# Tuning a minibinder against Arabidopsis WHY3

The binder covered a stretch of beta strands and their flanking loops, where exposed phenylalanines and leucines sat among several lysines. This surface belongs to WHY3, a chloroplast single-stranded DNA-binding protein from Arabidopsis thaliana.

Target sequence: QNAEVSSPRFYVGHSIYKGKAALTIEPRAPEFVALESGAFKLTKEGFLLLQFAPAAGVRQYDWSRKQVFSLSVTEIGNLVSLGPRESCEFFHDPFKGKGSDEGKVRKVLKVEPLPDGSGRFFNLSVQNKLLNVDESVYIPITKAEFAVLISAFNFVLPHLIGWSAFANSIKPEDSNRLNNASPKYGGDYEWSR

Starting minibinder, 79 residues: QRDDEQSGDGARFENPGDREEFLAIQAEALIRRARRRYSDADLARLRELYREYQRTDFLTSEELREFERLVAEFARRLR

A model of the two together, with the target as the first chain:
């Protein structure tokens, strides 16, 4: 646990609105634990939360009926690496390994090229026998909209694996050594820790 | 390192968000069952956390621990 401060909440995202559904994508931060050395160790990678809301009328969406899917770093990697004609599919069961309820909640996210080449669709199917949910939410997205998502995904991936915390720990001493020391000095020194 | 094995002492979850969703689904089922037996005041904190999660899809680590405790408590009381 972070011993100094509880993490602030940031509710940032990007939304795509279409006639039958809306999709919002939000990053969720990695989690760390403080070590006795004063360092932090990553305990949970960040992820992307996808939220699908069915249309409730013209340009209106029913967020009370939203369905969600949390993409892991590896699943994001699969998405960003898709070729133009390739598809991906992810399956989640939050009750996996949880006894008799395993398999009662089944979530499938599909991302496939549209047949006409105009973009891709995202489809989230959720079967939840514990709450009597059986829904699919489909949203077509254009090439340009998908390009925005891929750019955002590539940007956020190093942050989700905690590398921004590492990058922020790099001290300006390396810059000061370049300003105040010979190149031989700046290149040869290494922190002894 | 094997994150699943290190974090999963009896509570391991395969995908990000699975623990929260597991708890939220159980909470909704418990709230549906408990409605006629318990006052709103008795369920107030559990419902508050459930609705916060439904609204934001996020609970802080402290909130999540509290949510897990309350889900376990009401599951025992309704057994």
């Amino acid at each position: 646990q972070n011993a100094e401060v509880s993490s602030p909440r940031f509710y940032v995202g990007h939304s795509i609105y279409k006639g039958k559904a809306a999709l919002t994508i939000e990053p969720r931060a990695p989690e760390f634990v403080a070590l006795e050395s004063g360092a932090f160790k990553l305990t949970k990678e960040g992820f992307l939360l996808l939220q699908f809301a069915p249309a409730a009328g013209v340009r209106q969406y029913d967020w009370s009926r939203k369905q969600v899917f949390s993409l892991s770093v590896t699943e994001i990697g699969n998405l960003v690496s898709l070729g133009p004609r390739e598809s991906c599919e992810f399956f989640h069961d939050p009750f996996k390994g949880k006894g008799s309820d395993e398999g009662k909640v089944r979530k499938v996210l599909k991302v496939e090229p549209l047949p006409d080449g105009s973009g891709r669709f995202f489809n989230l199917s959720v079967q939840n026998k514990l709450l009597n949910v059986d829904e699919s939410v489909y949203i077509p997205i254009t090439k340009a909209e998908f390009a925005v998502l891929i750019s955002a995904f590539n940007f956020v991936l190093p942050h989700l694996i905690g590398w921004s915390a590492f990058a922020n720990s790099i001290k300006p001493e390396d810059s000061n050594r370049l300003n105040n020391a010979s190149p031989k000095y700046g290149g040869d020194y290494e922190w002894s820790r | 390192q094997r994150d699943d094995e290190q974090s999963g002492d009896g509570a391991r979850f395969e995908n990000p968000g699975d623990r929260e969703e597991f708890l939220a689904i159980q909470a909704e089922a418990l709230i549906r069952r408990a409605r006629r037996r318990y006052s709103d005041a008795d369920l107030a904190r559990l419902r508050e956390l459930y609705r916060e999660y439904q609204r934001t899809d996020f609970l802080t680590s402290e909130e999540l621990r509290e949510f897990e405790r309350l889900v376990a408590e009401f599951a025992r009381r309704l057994r």

All structures and outcomes here were computed, not measured. Each mutant was built on and compared with the best design so far, called the template.

1. P16A replaced a binder loop proline that rested on the target's F47, S70 and S72. Predicted binding was essentially unchanged, and the template stayed. Alanine still reached F47 and S72, which may have been enough.

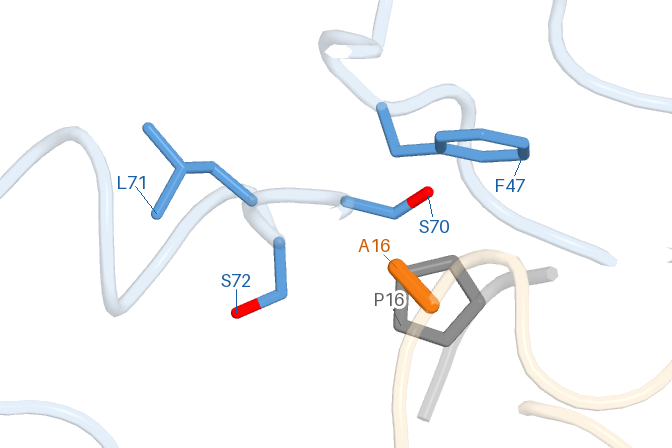
P16A beside target F47, S70 and S72, with the old side chain gray, the new one orange and target residues blue. Dashes in these pictures mark polar contacts in a single prediction; the text goes by what most predictions agree on, which may be fewer bonds.

2. N15L/E21Y/D57Y changed three polar residues: N15 hydrogen-bonded to target H92, while E21 and D57 formed salt bridges with target K107 and K66. The predicted effect was strongly negative. No reliable pose emerged, so lost polar pairing is a plausible cause, but no single mutation can be blamed.

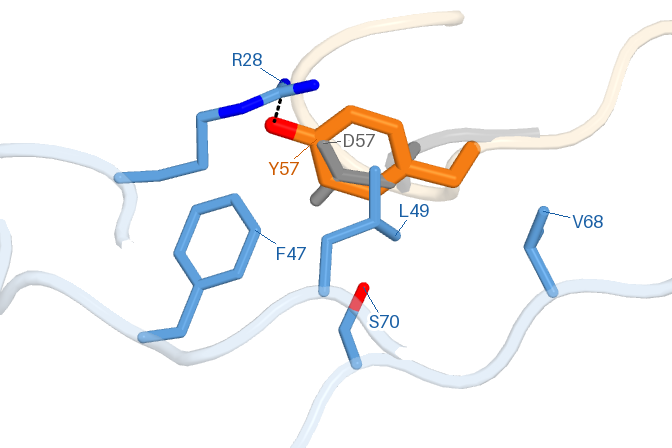
D57Y near target R28, L49 and V68, with the old binder overlaid on the new pose.

3. F22R/T60W replaced a first-helix ring lying against target F95 and K98, and a loop threonine that grazed target R9. The modelled interaction held level, and neither mutation was kept. W60 met target E31. R22 hydrogen-bonded to the backbone of target P94, perhaps offsetting repulsion from K98.

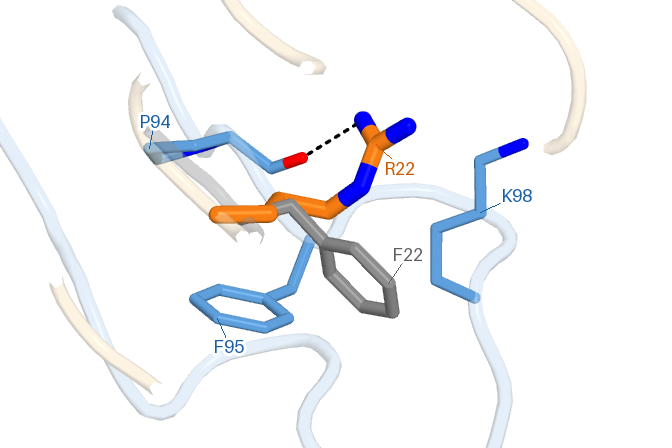
F22R with target P94, F95 and K98.

4. N15H/I25T/D57A altered the partner of target H92, a first-helix isoleucine nestled among target F95, V105, L130 and L131, and the loop aspartate paired with target K66. The combination was computed to be slightly favorable and became the template. T25 gave up V105 but hydrogen-bonded to target N128, possibly compensating for the lost bond to H92 and salt bridge to K66. A57 kept its backbone bond to target R28.

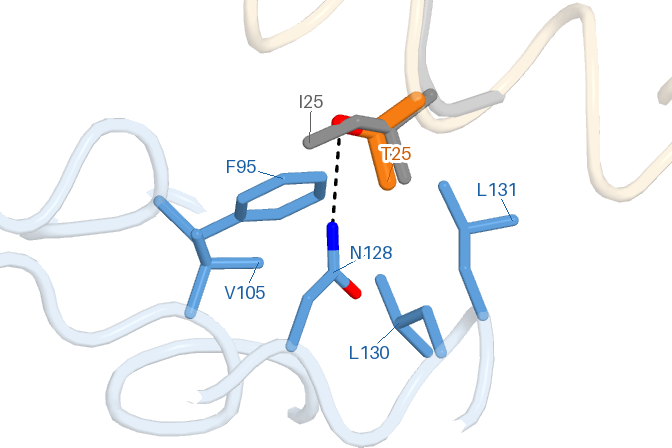
I25T among target F95, V105, N128, L130 and L131.

5. H15N/F22Y changed the histidine touching target H92 and the ring against target F95 and K98. The predicted effect was neutral, leaving the template in place. N15 regained its hydrogen bond, and tyrosine kept phenylalanine's partners, suggesting that the hydroxyl added little.

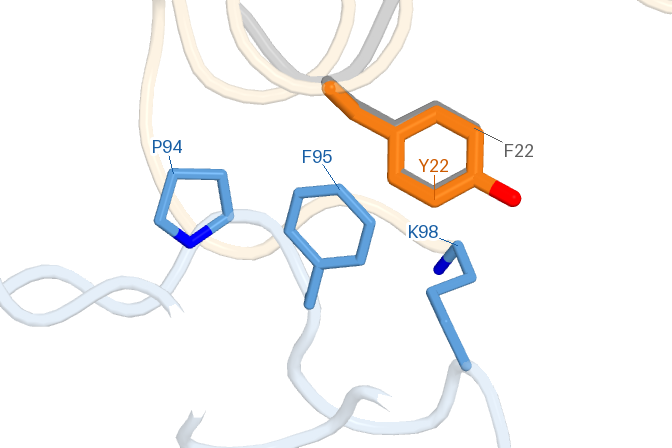
F22Y beside target P94, F95 and K98.

6. A11Q/F22R/T25A replaced a loop alanine brushing target K98, the ring on target F95, and the threonine against target F95, N128, L130 and L131. This mutant was expected to be a weaker binder. Q11 found no stable partner, R22 sat near the like-charged K98, and A25 only skimmed its site. Poorer hydrophobic coverage may have contributed.

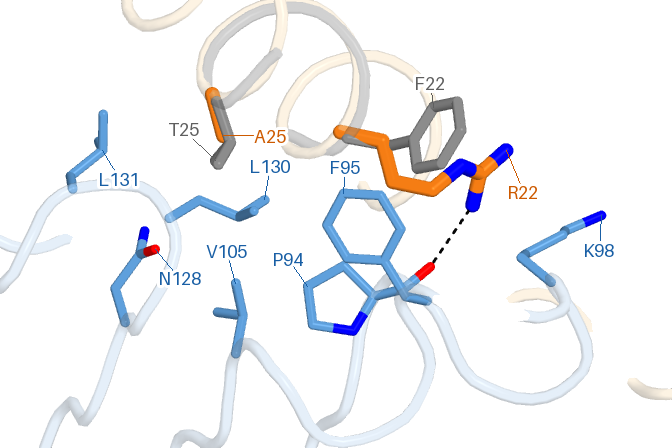
F22R and T25A with target F95, K98, N128, L130 and L131.

7. P16A/D18Q changed the proline on target F47, S70 and S72 and a first-helix aspartate against target P94. The modelled interaction got weaker. The binder shifted, leaving A16 with glancing contacts and Q18 with no steady ones. Since P16A alone had been neutral on the earlier template, D18Q or the pairing seemed the likelier cause.

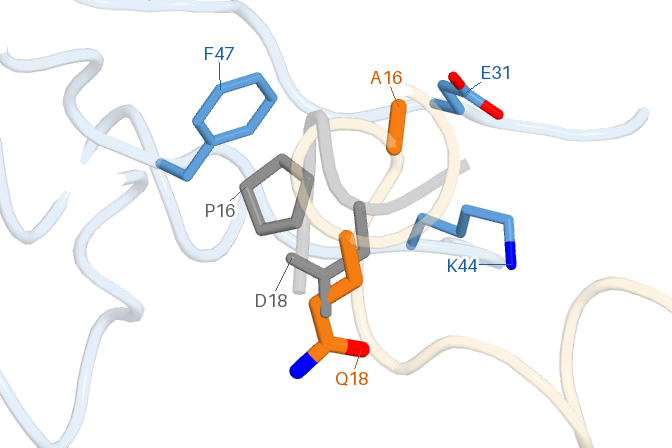
P16A and D18Q with target E31, K44 and F47, the old binder overlaid on the new pose.

8. G17H/F22Y changed a loop glycine that hardly reached target S70, along with the ring on target F95 and K98. The predicted effect was large and positive, and this became the template. H17 lay against target F47 and L49 and bonded through its backbone to S70, while Y22 added target P94. Filling the space beside the glycine is an attractive explanation, as F22Y had appeared in a neutral mutant, but G17H was never tested alone.

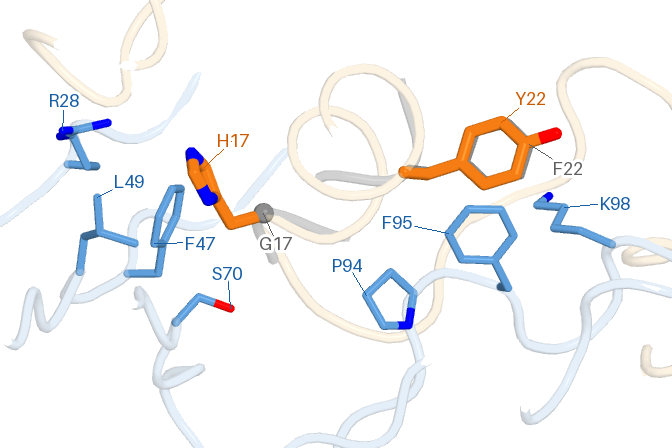
G17H and F22Y with target F47, L49, S70, P94, F95 and K98.

9. P16V/F58W replaced the proline on target F47 and a loop phenylalanine then touching target V5 and P8. Expected binding hardly moved, so the template remained. V16 kept F47, and W58 met target R9, Y11 and R28. However, the binder shifted and H17 lost L49 and its S70 bond, perhaps cancelling any gain.

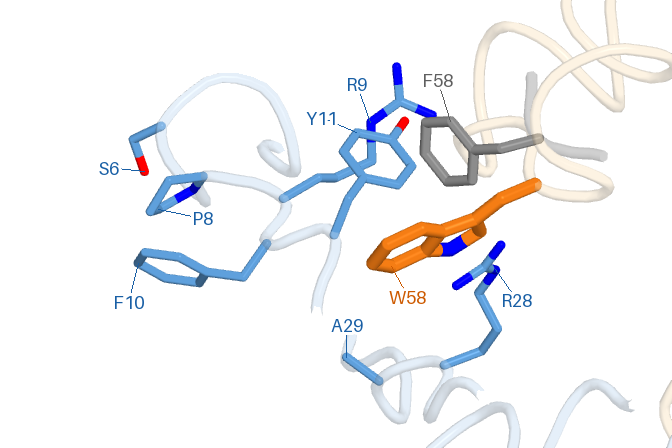
F58W near target P8, R9, Y11 and R28.

10. S7D/H15N changed a loop serine with no lasting target contact and the histidine bonded to target H92. The pair was computed to be neutral and was not retained. D7 stayed unengaged, and asparagine appeared to do the same job as histidine.

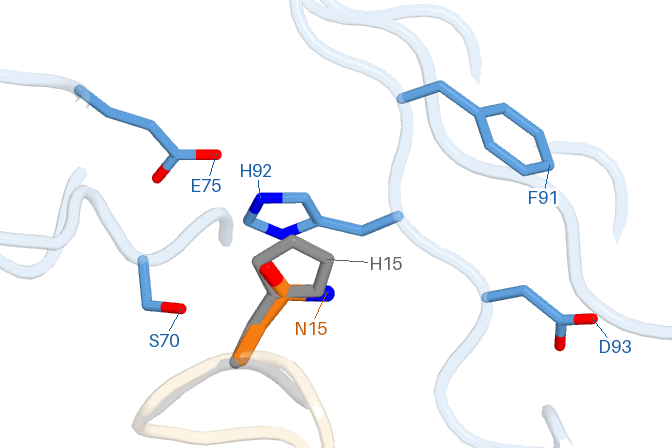
H15N beside target S70, H92 and D93.

11. T25Y enlarged the threonine resting on target F95, L130 and L131. Modelled binding was about as strong as before, and threonine stayed. The tyrosine kept F95 and reached target P94, V105 and K107, hydrogen-bonding to the lysine. It left both leucines, apparently an even trade.

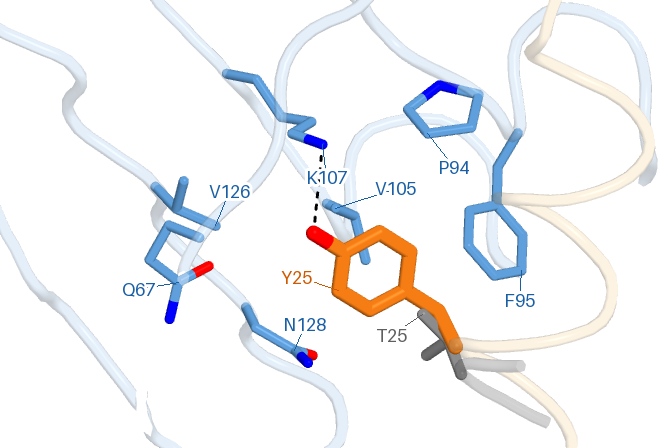
T25Y among target P94, F95, V105 and K107.

12. A11E/F13I/D18L/E28H altered two loop residues contacting target K98 and two first-helix residues on target P94 and L131. The result was expected to be a much weaker binder. Its placement was too uncertain to read contacts from. Like mutant 7 it lacked D18, a suggestive link that neither mutant isolated.

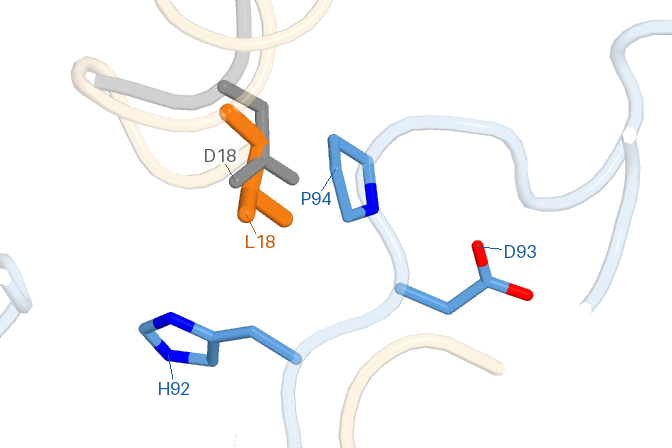
D18L with target H92, D93 and P94.

13. Y22R removed the ring lying on target P94, F95 and K98. The mutation was computed to be highly unfavorable. Arginine bonded to the P94 backbone, but the pose moved, and binder E14 lost its salt bridge to target K96. Repulsion from K98 may have mattered, yet mutant 3 had tolerated the same arrangement, so the cost seemed to depend on the surrounding sequence.

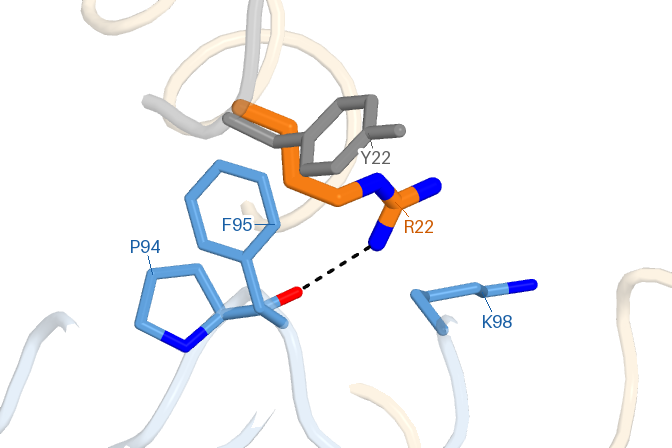
Y22R beside target P94, F95 and K98.

14. P16Y/S61F replaced the proline on target F47, S70 and S72 and a third-helix serine bonded to the backbone of target V5. The modelled interaction got far weaker. Y16 lay against target K44, E45 and F47, binder H17 lost F47 and its S70 bond, and F61 had no steady partner. Crowding in the loop, loss of the serine's bonds, or both could explain it.

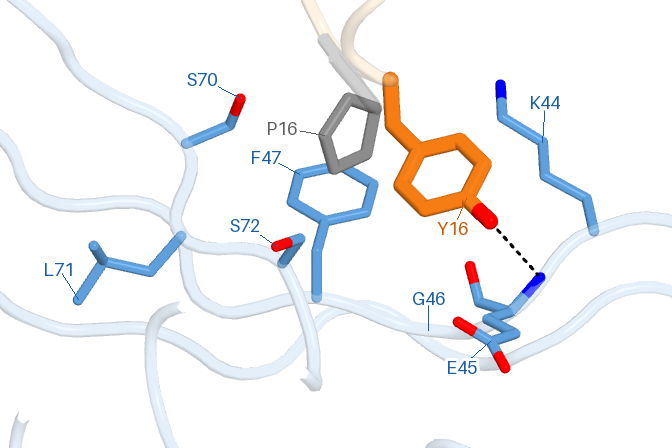
P16Y near target K44, E45, F47 and S70.

15. E28H swapped the first-helix glutamate leaning on target L131. No real change was predicted, and the template was kept. Histidine touched the same leucine, suggesting that charge mattered little here and that this mutation alone did not explain mutant 12.

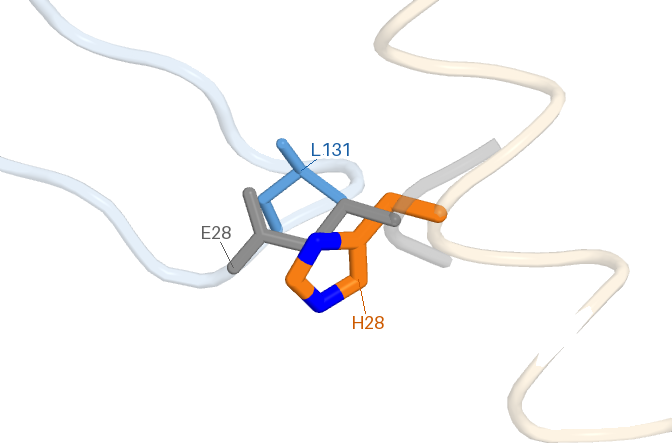
E28H against target L131.

16. H15N/Q26R/L46F/Y50Q changed the partner of target H92, a first-helix glutamine on target F95, and two second-helix residues without stable target contacts. A slightly positive predicted effect made this the template. N15 and R26 kept those partners, while F46 and Q50 remained off the interface. Binder Q54 gained bonds to the backbone of target W63 and S64, possibly through a small helix adjustment.

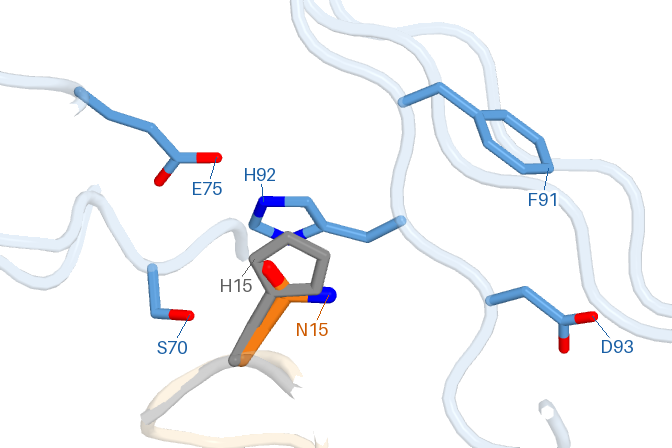
H15N with target S70, H92 and D93.

17. T25A/S61G trimmed the threonine on target F95, L130 and L131 and the serine on target E4 and V5. Far weaker binding was expected. In a shifted pose, A25 held only F95 and G61 lost its contacts. Either loss might have loosened the binder, since both positions had also changed in earlier unfavorable combinations.

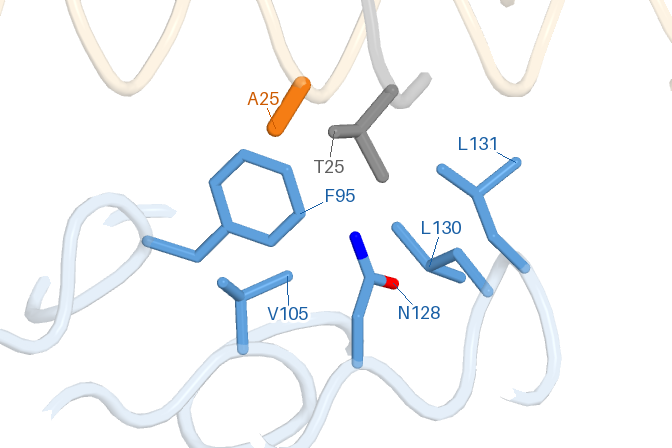
T25A among target F95, N128, L130 and L131.

18. A11R lengthened the loop alanine that grazed target K98. The mutant was expected to be a stronger binder and became the template. Arginine also only grazed K98, so local contacts did not explain the gain. Elsewhere, binder E21 reached target V68, and the backbone of binder R55 bonded to target K66.

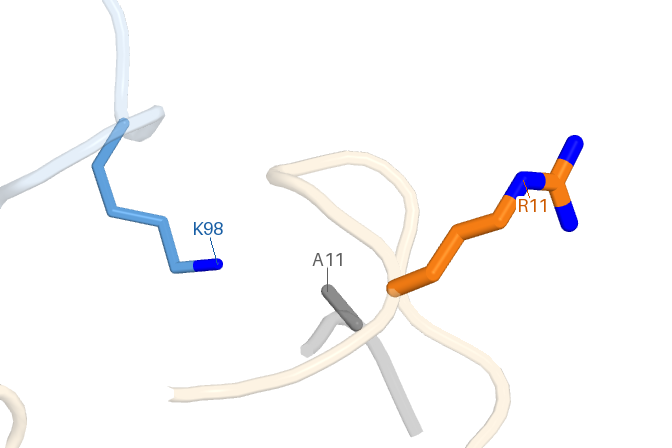
A11R near target K98.

Mutant 18 was the best design overall, predicted to bind far more strongly than the start. It carried A11R/G17H/F22Y/I25T/Q26R/L46F/Y50Q/D57A, with position 15 back at asparagine.

Final sequence: QRDDEQSGDGRRFENPHDREEYLATRAEALIRRARRRYSDADLARFRELQREYQRTAFLTSEELREFERLVAEFARRLR

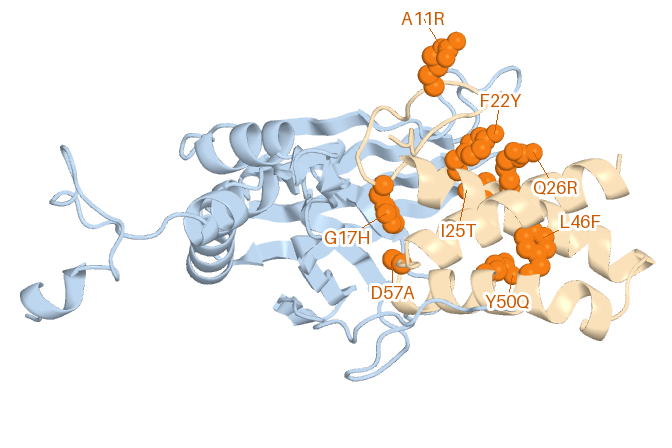
The final complex, with the target pale blue, the binder pale orange and side chains that differ from the start as orange spheres.

The predictions favored an interface carried by binder positions 15 to 25. In the loop, that meant asparagine or histidine at 15 for target H92, a compact residue at 16, and histidine at 17 over target F47 and L49. In the first helix, it meant D18 on target P94, E21 paired with target K107, an aromatic ring at 22 against target F95 and K98, and something larger than alanine at 25. Binder residues 54 to 57 added backbone bonds to target K66 and R28, and arginine at 11 helped for unclear reasons.

The clearest change to avoid was replacing the binder's Y22 with arginine. The predictions also disfavored losing its D18, E21 or S61, putting tyrosine at 16, or shrinking 25 to alanine, though those warnings all came from combined mutations.